Mutational analysis of an antibody Fv against a Mucilaginibacter DUF4406 protein

The starting design was an antibody Fv modelled against a helical face and neighbouring loops of a DUF4406 domain-containing protein from Mucilaginibacter, of which the sequence may represent a single domain. All structures and statements about binding here come from computation rather than experiment.

Target: MITEIQNIAARLAENTQDKPVIYVAGKVTGMDYSEAYNNFKVKQIELEEKGYFVLNPCDLVASDLNNWKREMRVALVALVCARYLALLPNWYLSPGAKLERSLAMILGISIIAD

Starting design: VH: QVQLQESGPGLVAPSQSLSITCTVSGFSLTRNGVNWVRQPPGKGLEWLGMIYIAGITAYNSALKSRLSISKDNSKSQVFLKMNSLHTDDTARYYCARDKTGYFDYWGQGTTLTVSS VL: DIVLTQSPASLSASVGETVTITCRASGNVGNFLAWYQQKQGKSPQLLVYYANKLADGVPSRFSGSGSGTQYSLKINSLQPDDFGSYYCQHYKRSPLTFGGGTKLEIK

In silico complex, binder last:
Amino acid sequence: MITEIQNIAARLAENTQDKPVIYVAGKVTGMDYSEAYNNFKVKQIELEEKGYFVLNPCDLVASDLNNWKREMRVALVALVCARYLALLPNWYLSPGAKLERSLAMILGISIIAD
Amino acid sequence: QVQLQESGPGLVAPSQSLSITCTVSGFSLTRNGVNWVRQPPGKGLEWLGMIYIAGITAYNSALKSRLSISKDNSKSQVFLKMNSLHTDDTARYYCARDKTGYFDYWGQGTTLTVSS
Amino acid sequence: DIVLTQSPASLSASVGETVTITCRASGNVGNFLAWYQQKQGKSPQLLVYYANKLADGVPSRFSGSGSGTQYSLKINSLQPDDFGSYYCQHYKRSPLTFGGGTKLEIK
């Protein structure tokens, strides 16, 4: 967990132009991982073209067998560092993405659609 | 400069195990995954598997039971292990940097010969 | 597994000609398709990704096209340096697979 928190901090330090920080949420569990990975990466490219600095959980959260709660805690650290949340179209099929959306609403993290 | 370099045993007997190391420089294993690809003499490319940034692995369906990919981020090394070698495993073995499933930088490859 | 079928398996053409190599997928790959060039004795090199985007440093005489299950690599105005083998590769989902290759000989 400490290593991933350090990776999040290192990623944020790359934002030298103070671009608006956006986190991407969507379904991973129950999908082919390579398809999920591609969905997040395509979205990241789109958002970067729009001038955002992207936090992609596929790059920040290490897999930990049978410990979804630990993975989710790391993902939430990345989310709370963001000003914006982007939802992949499949977000409503993911308990984790639903949690991230709810937390964003409570914390005033702006949710962008599409 | 992005570089990948494979190192392996060169010659191995059948039924033994292979271990090949990919050493990377010019990028971090916390920022890119790595793929393994082999090429038998005079034949085409065959994807073996990969390790994602997150440490999740994926493997060629036909070889899955014999393959293991792991990494050490701090040493900038990725490891390919293959058990129960056959003469059919004779090939040049490459590691390549992953982008989103396509490979933008390749190592020079290392040749494995499986012969009794 | 998604199987990629390349055609032709081999091809001879003269300098200055235009050639097209095709790659057919057994299922929809959604433009997650790359092309590589491998010169004899060398490692493969990326030419095209996402079906139609040229990798850095690749001459504009190379172009990729296609969608769904059918993709093509076009080489305009062949140069002597274009001799070698060409492979398509999909990355729609695991496992990743390569096409069988196309050997291009220039005469």

Numbering is sequential along each chain. Antibody residues are labelled heavy or light, and unlabelled residues belong to the target. In CDR-H2, heavy Y52 lay against Y33, S34 and Y37, heavy I53 against D59, and heavy I56 against Y33 and S63. Heavy A54 touched A62 and shared a main-chain hydrogen bond with S63. Heavy R31 formed a salt bridge with E14, although it also rested on the similarly charged R11, and heavy T100 met K41. Light F32 covered N38 and V42, while the backbone of light Y91 hydrogen-bonded to N38.

(1) Mutating A to Q at heavy position 58, in CDR-H2, left predicted binding about the same. The alanine had made no consistent contact, and the longer glutamine only grazed D32, Y33 and S34. The main-chain bond between heavy A54 and S63 was also lost. The starting design was retained.

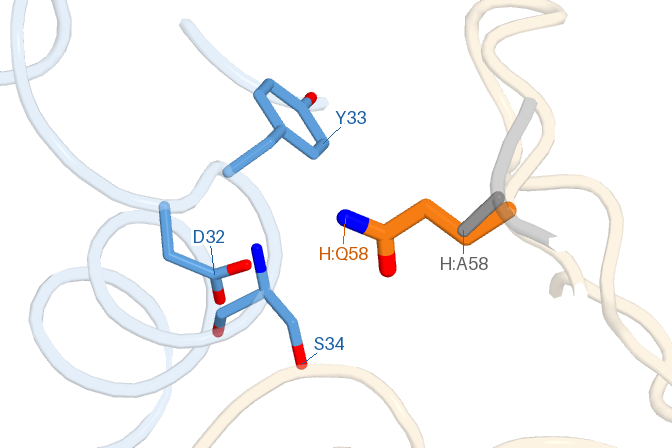
Heavy A to Q at position 58 beside D32, Y33 and S34, with the old side chain gray, the new one orange and target residues blue. These views use one predicted model apiece and draw its polar contacts as dashes; the text follows the consensus of the predictions, so the two can differ.

(2) With S to I at light position 94, in CDR-L3, predicted binding was much weaker. The serine had lightly touched D32 and S34, whereas the variant could not be placed reliably on the target. A bulky hydrophobic group may be poorly suited to this polar spot.

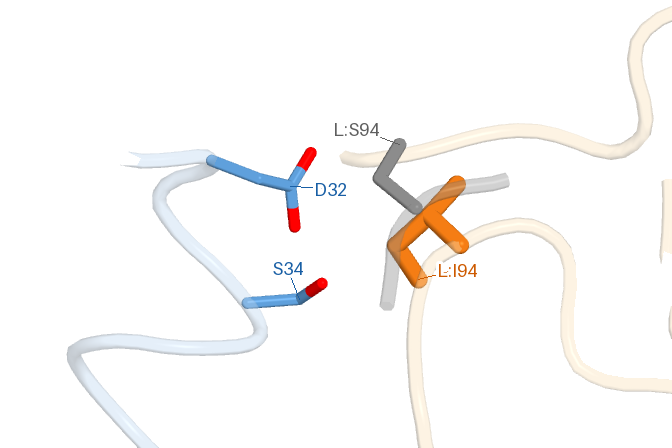
Light S to I at position 94, with D32 and S34.

(3) A variant combining I to F at heavy position 53, F to Y at light position 32 and R to L at light position 93 came out far behind in the prediction. The original residues had respectively contacted D59, covered N38 and V42, and skirted D32, S34 and E35. No dependable pose remained. Added bulk, a new hydroxyl near V42 or the loss of a positive charge near acidic residues could each have contributed.

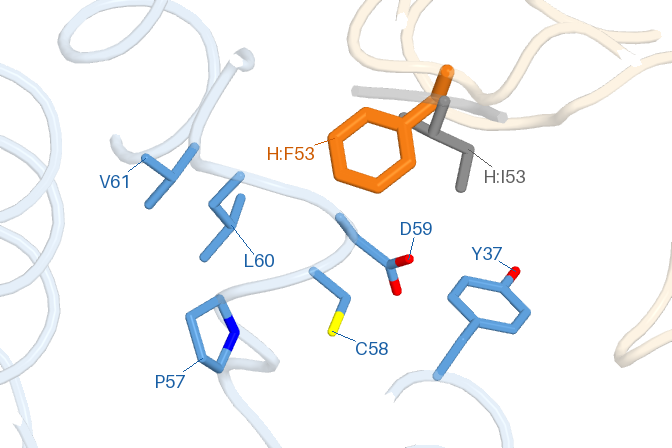
Heavy I to F at position 53, laid onto the earlier pose near Y37, C58, D59 and V61.

(4) Changing Y to S at heavy position 52 gave a variant far inferior by the score. The tyrosine had spanned Y33, S34 and Y37, and without it the binding mode became uncertain. Serine keeps a hydroxyl but probably lacks the reach and surface to cover this aromatic patch.

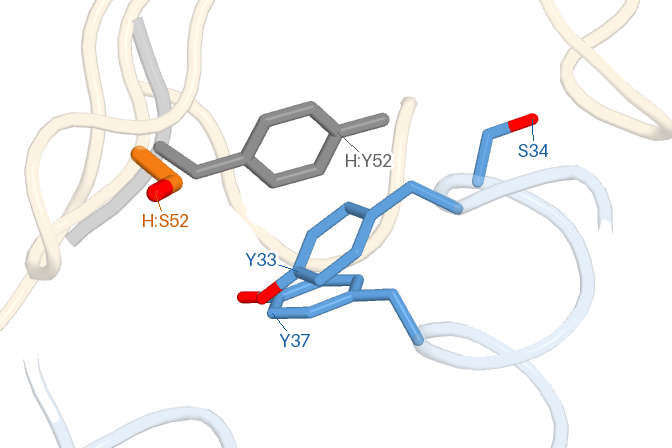
Heavy Y to S at position 52, laid onto the earlier pose with Y33, S34 and Y37.

(5) Predicted binding was also much weaker with Y to I at heavy position 52 and T to Y at heavy position 100, in CDR-H3. No convincing complex emerged. Losing the ring at heavy 52 may again have been costly, although replacing the small threonine against K41 with a large aromatic could also have caused crowding.

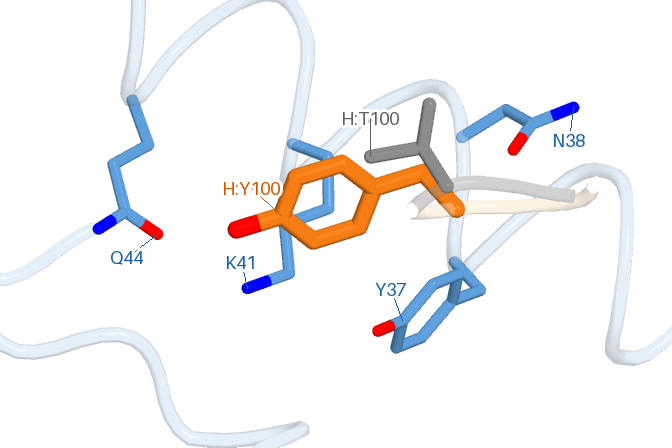
Heavy T to Y at position 100, laid onto the earlier pose with Y37, N38, K41 and Q44.

(6) Together, K to S at heavy position 99 and Y to L at light position 91 were roughly level with the starting design by the score. The lysine's marginal contact with Y37 disappeared, while heavy D98 gained a hydrogen bond to Y37 and light Y50 reached V42. Light L91 kept the bond to N38, which came from the backbone and needed no aromatic ring. Neither mutation was carried forward.

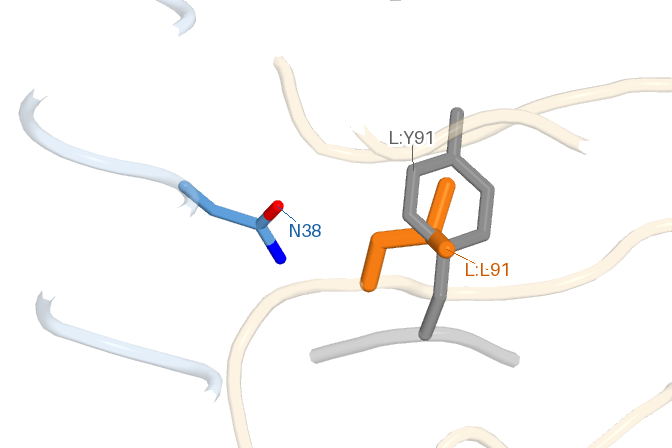
Light Y to L at position 91, with N38.

(7) Shortening I to V at heavy position 56 made predicted binding stronger. Valine lay against Y33 and S63 just as isoleucine had, so the contacts did not explain the gain, though a smaller branched side chain may have fitted more comfortably. This variant became the best design so far.

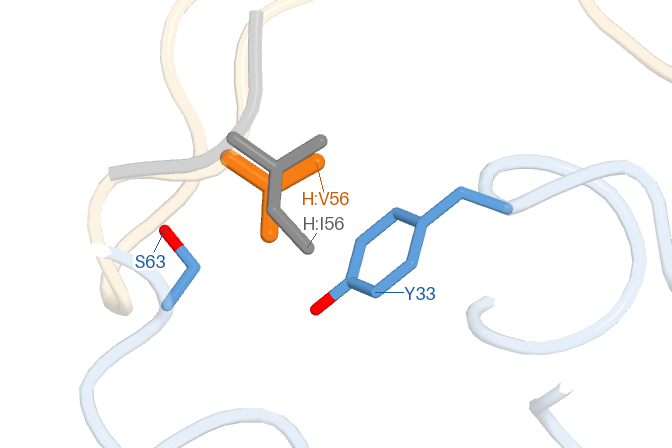
Heavy I to V at position 56, with Y33 and S63.

(8) The variant with A to Y at heavy position 54 and Y to D at light position 91 fell far behind in the prediction. Both original residues had made backbone hydrogen bonds, to S63 and N38 respectively, and the variant had no reliable placement. Tyrosine may have been too large so close to the target loop, or aspartate costly to bury, but the effects could not be separated.

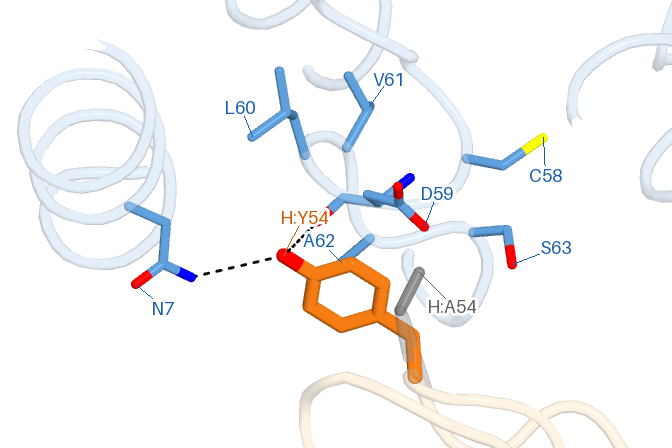
Heavy A to Y at position 54, with N7 and the stretch from C58 to S63.

(9) Introducing V to L at heavy position 56, D to Q at heavy position 98 and S to P at light position 94 proved far inferior by the score. Previously, the valine had met Y33 and S63, the aspartate had brushed Y37, and the serine's backbone had hydrogen-bonded to D32. The new pose was too uncertain to interpret. Proline lacks a backbone NH and could not donate such a bond, although either heavy mutation may have shared responsibility.

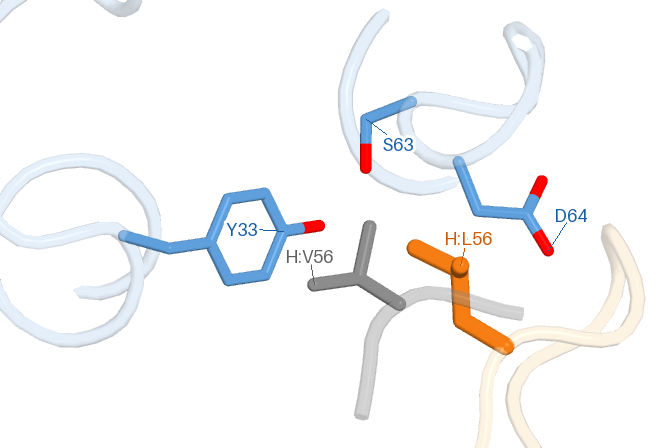
Heavy V to L at position 56, with Y33, S63 and D64.

(10) Pairing A to Q at heavy position 58 with Y to N at light position 91 came out ahead in the prediction. The glutamine added only glancing contact with Y33 and S34, the asparagine preserved the backbone bond to N38, and heavy A54 now touched D59. Glutamine alone had been neutral, but in a different background, so neither mutation could be credited individually. Both were carried forward.

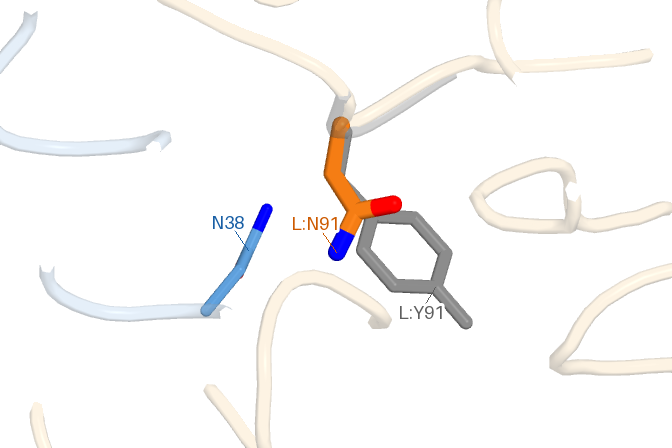
Light Y to N at position 91, with N38.

(11) After L to A at light position 96, predicted binding was much weaker. The leucine had made only slight contact with S34, too little to explain why the variant lacked a credible pose. It may instead have supported CDR-L3 or the junction between the heavy and light domains.

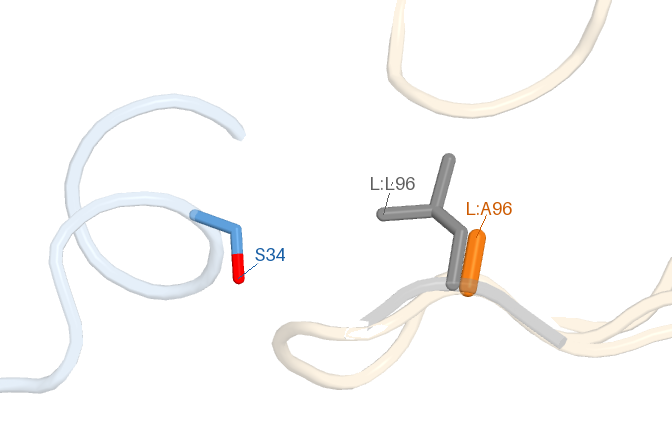
Light L to A at position 96, with S34.

(12) The combination of R to I at heavy position 31, in CDR-H1, and R to K at light position 93 was inferior by the score to the best design so far. Isoleucine removed the like-charge pairing with R11, but also the salt bridge to E14, and made no lasting contact itself. Lysine merely skimmed D32, S34 and E35, where arginine had rested on D32. Either loss might have outweighed the relief of repulsion and a new contact between heavy A54 and A62.

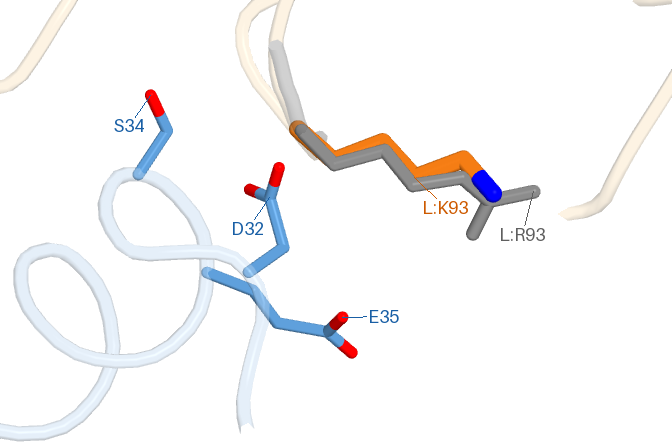
Light R to K at position 93, with D32, S34 and E35.

(13) Replacing G with N at heavy position 101, in CDR-H3, yielded stronger predicted binding. Glycine had made no persistent contact, whereas asparagine hydrogen-bonded to N38 and the backbone of S34. Its short amide, both donor and acceptor, appeared well matched to this polar part of the helix. Heavy Y52 also settled against S34, and heavy A54 exchanged its D59 contact for the main-chain bond to S63. The mutation was kept.

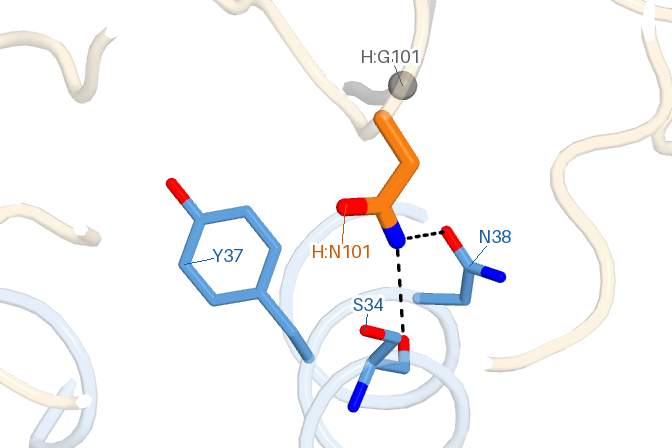
Heavy G to N at position 101, with S34, Y37 and N38.

(14) Y to W at heavy position 52 put the variant far behind in the prediction. Tryptophan still covered Y33, S34 and Y37, but the tyrosine's hydrogen bond to S34 was lost, as was that from heavy N101 to the S34 backbone. New contacts of heavy A54 with A62 and S63, and a hydrogen bond from heavy Q58 to D32, did not compensate. Considered alongside serine, this suggested that the site needed both tyrosine's ring size and its hydroxyl placement.

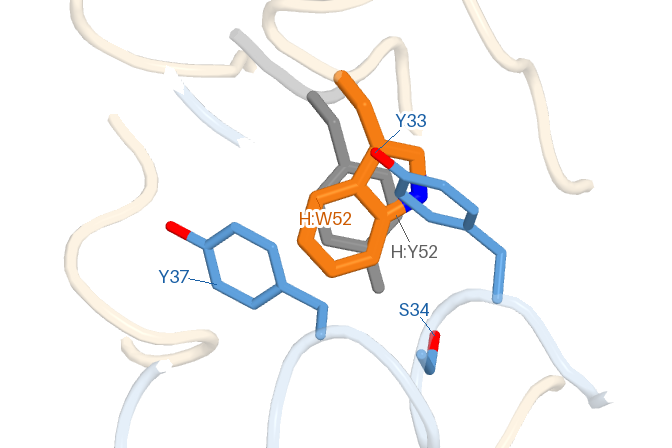
Heavy Y to W at position 52, with Y33, S34 and Y37.

(15) A variant with I to V at heavy position 53, T to V at heavy position 100 and N to F at light position 91 was superior by the score. Heavy V53 stayed against D59, and light F91 retained the backbone bond to N38. Heavy V100 met Y37 and K41, where threonine had met N38 and K41, and light Y50 gained contact with V42. Better nonpolar packing along the helix was a plausible cause, though no mutation was isolated. All three were kept.

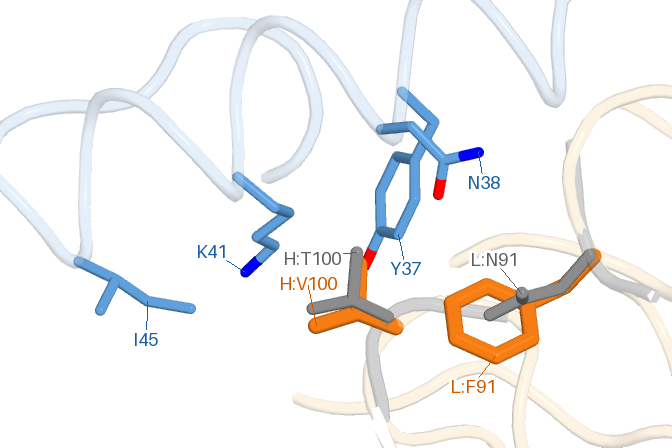
Heavy T to V at position 100 and light N to F at position 91, with Y37, N38, K41 and I45.

Variant 15 was the best design overall, with a confidently modelled interface and much stronger predicted binding than the start. It carried heavy V53, V56, Q58, V100 and N101, together with light F91.

Final design: VH: QVQLQESGPGLVAPSQSLSITCTVSGFSLTRNGVNWVRQPPGKGLEWLGMIYVAGVTQYNSALKSRLSISKDNSKSQVFLKMNSLHTDDTARYYCARDKVNYFDYWGQGTTLTVSS VL: DIVLTQSPASLSASVGETVTITCRASGNVGNFLAWYQQKQGKSPQLLVYYANKLADGVPSRFSGSGSGTQYSLKINSLQPDDFGSYYCQHFKRSPLTFGGGTKLEIK

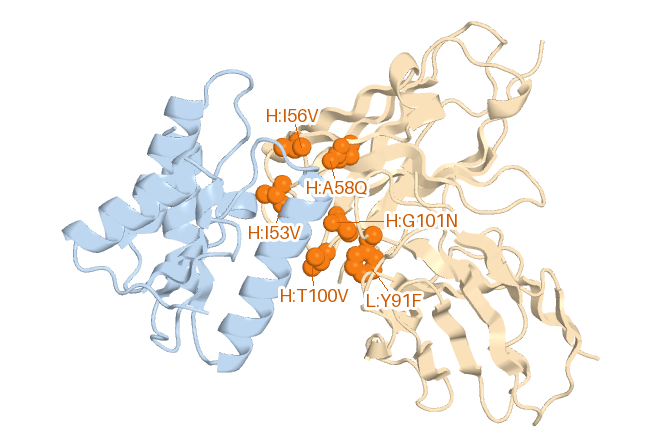
The final complex, with the target pale blue, the antibody pale orange and side chains differing from the start as orange spheres.

The predictions favored an interface centred on the helix from Y33 to V42, with tyrosine at heavy 52 covering the aromatic patch and bonding to S34, and asparagine at heavy 101 engaging S34 and N38. Compact nonpolar residues suited the surroundings: valine at heavy 56 and, on evidence from combined mutations, valine at heavy 53 and 100 and alanine at heavy 54. Light F32 and Y50 supplied aromatic cover for V42. Positive side chains at heavy 31, light 92 and light 93 met E14, E35 and D32, respectively. Light 91 bonded through its backbone and tolerated several uncharged residues. The predictions argued against replacing heavy Y52, light S94 or light L96 and, less conclusively, against large aromatics at heavy 53, 54 or 100, a negative charge at light 91, and loss of the arginines at heavy 31 and light 93.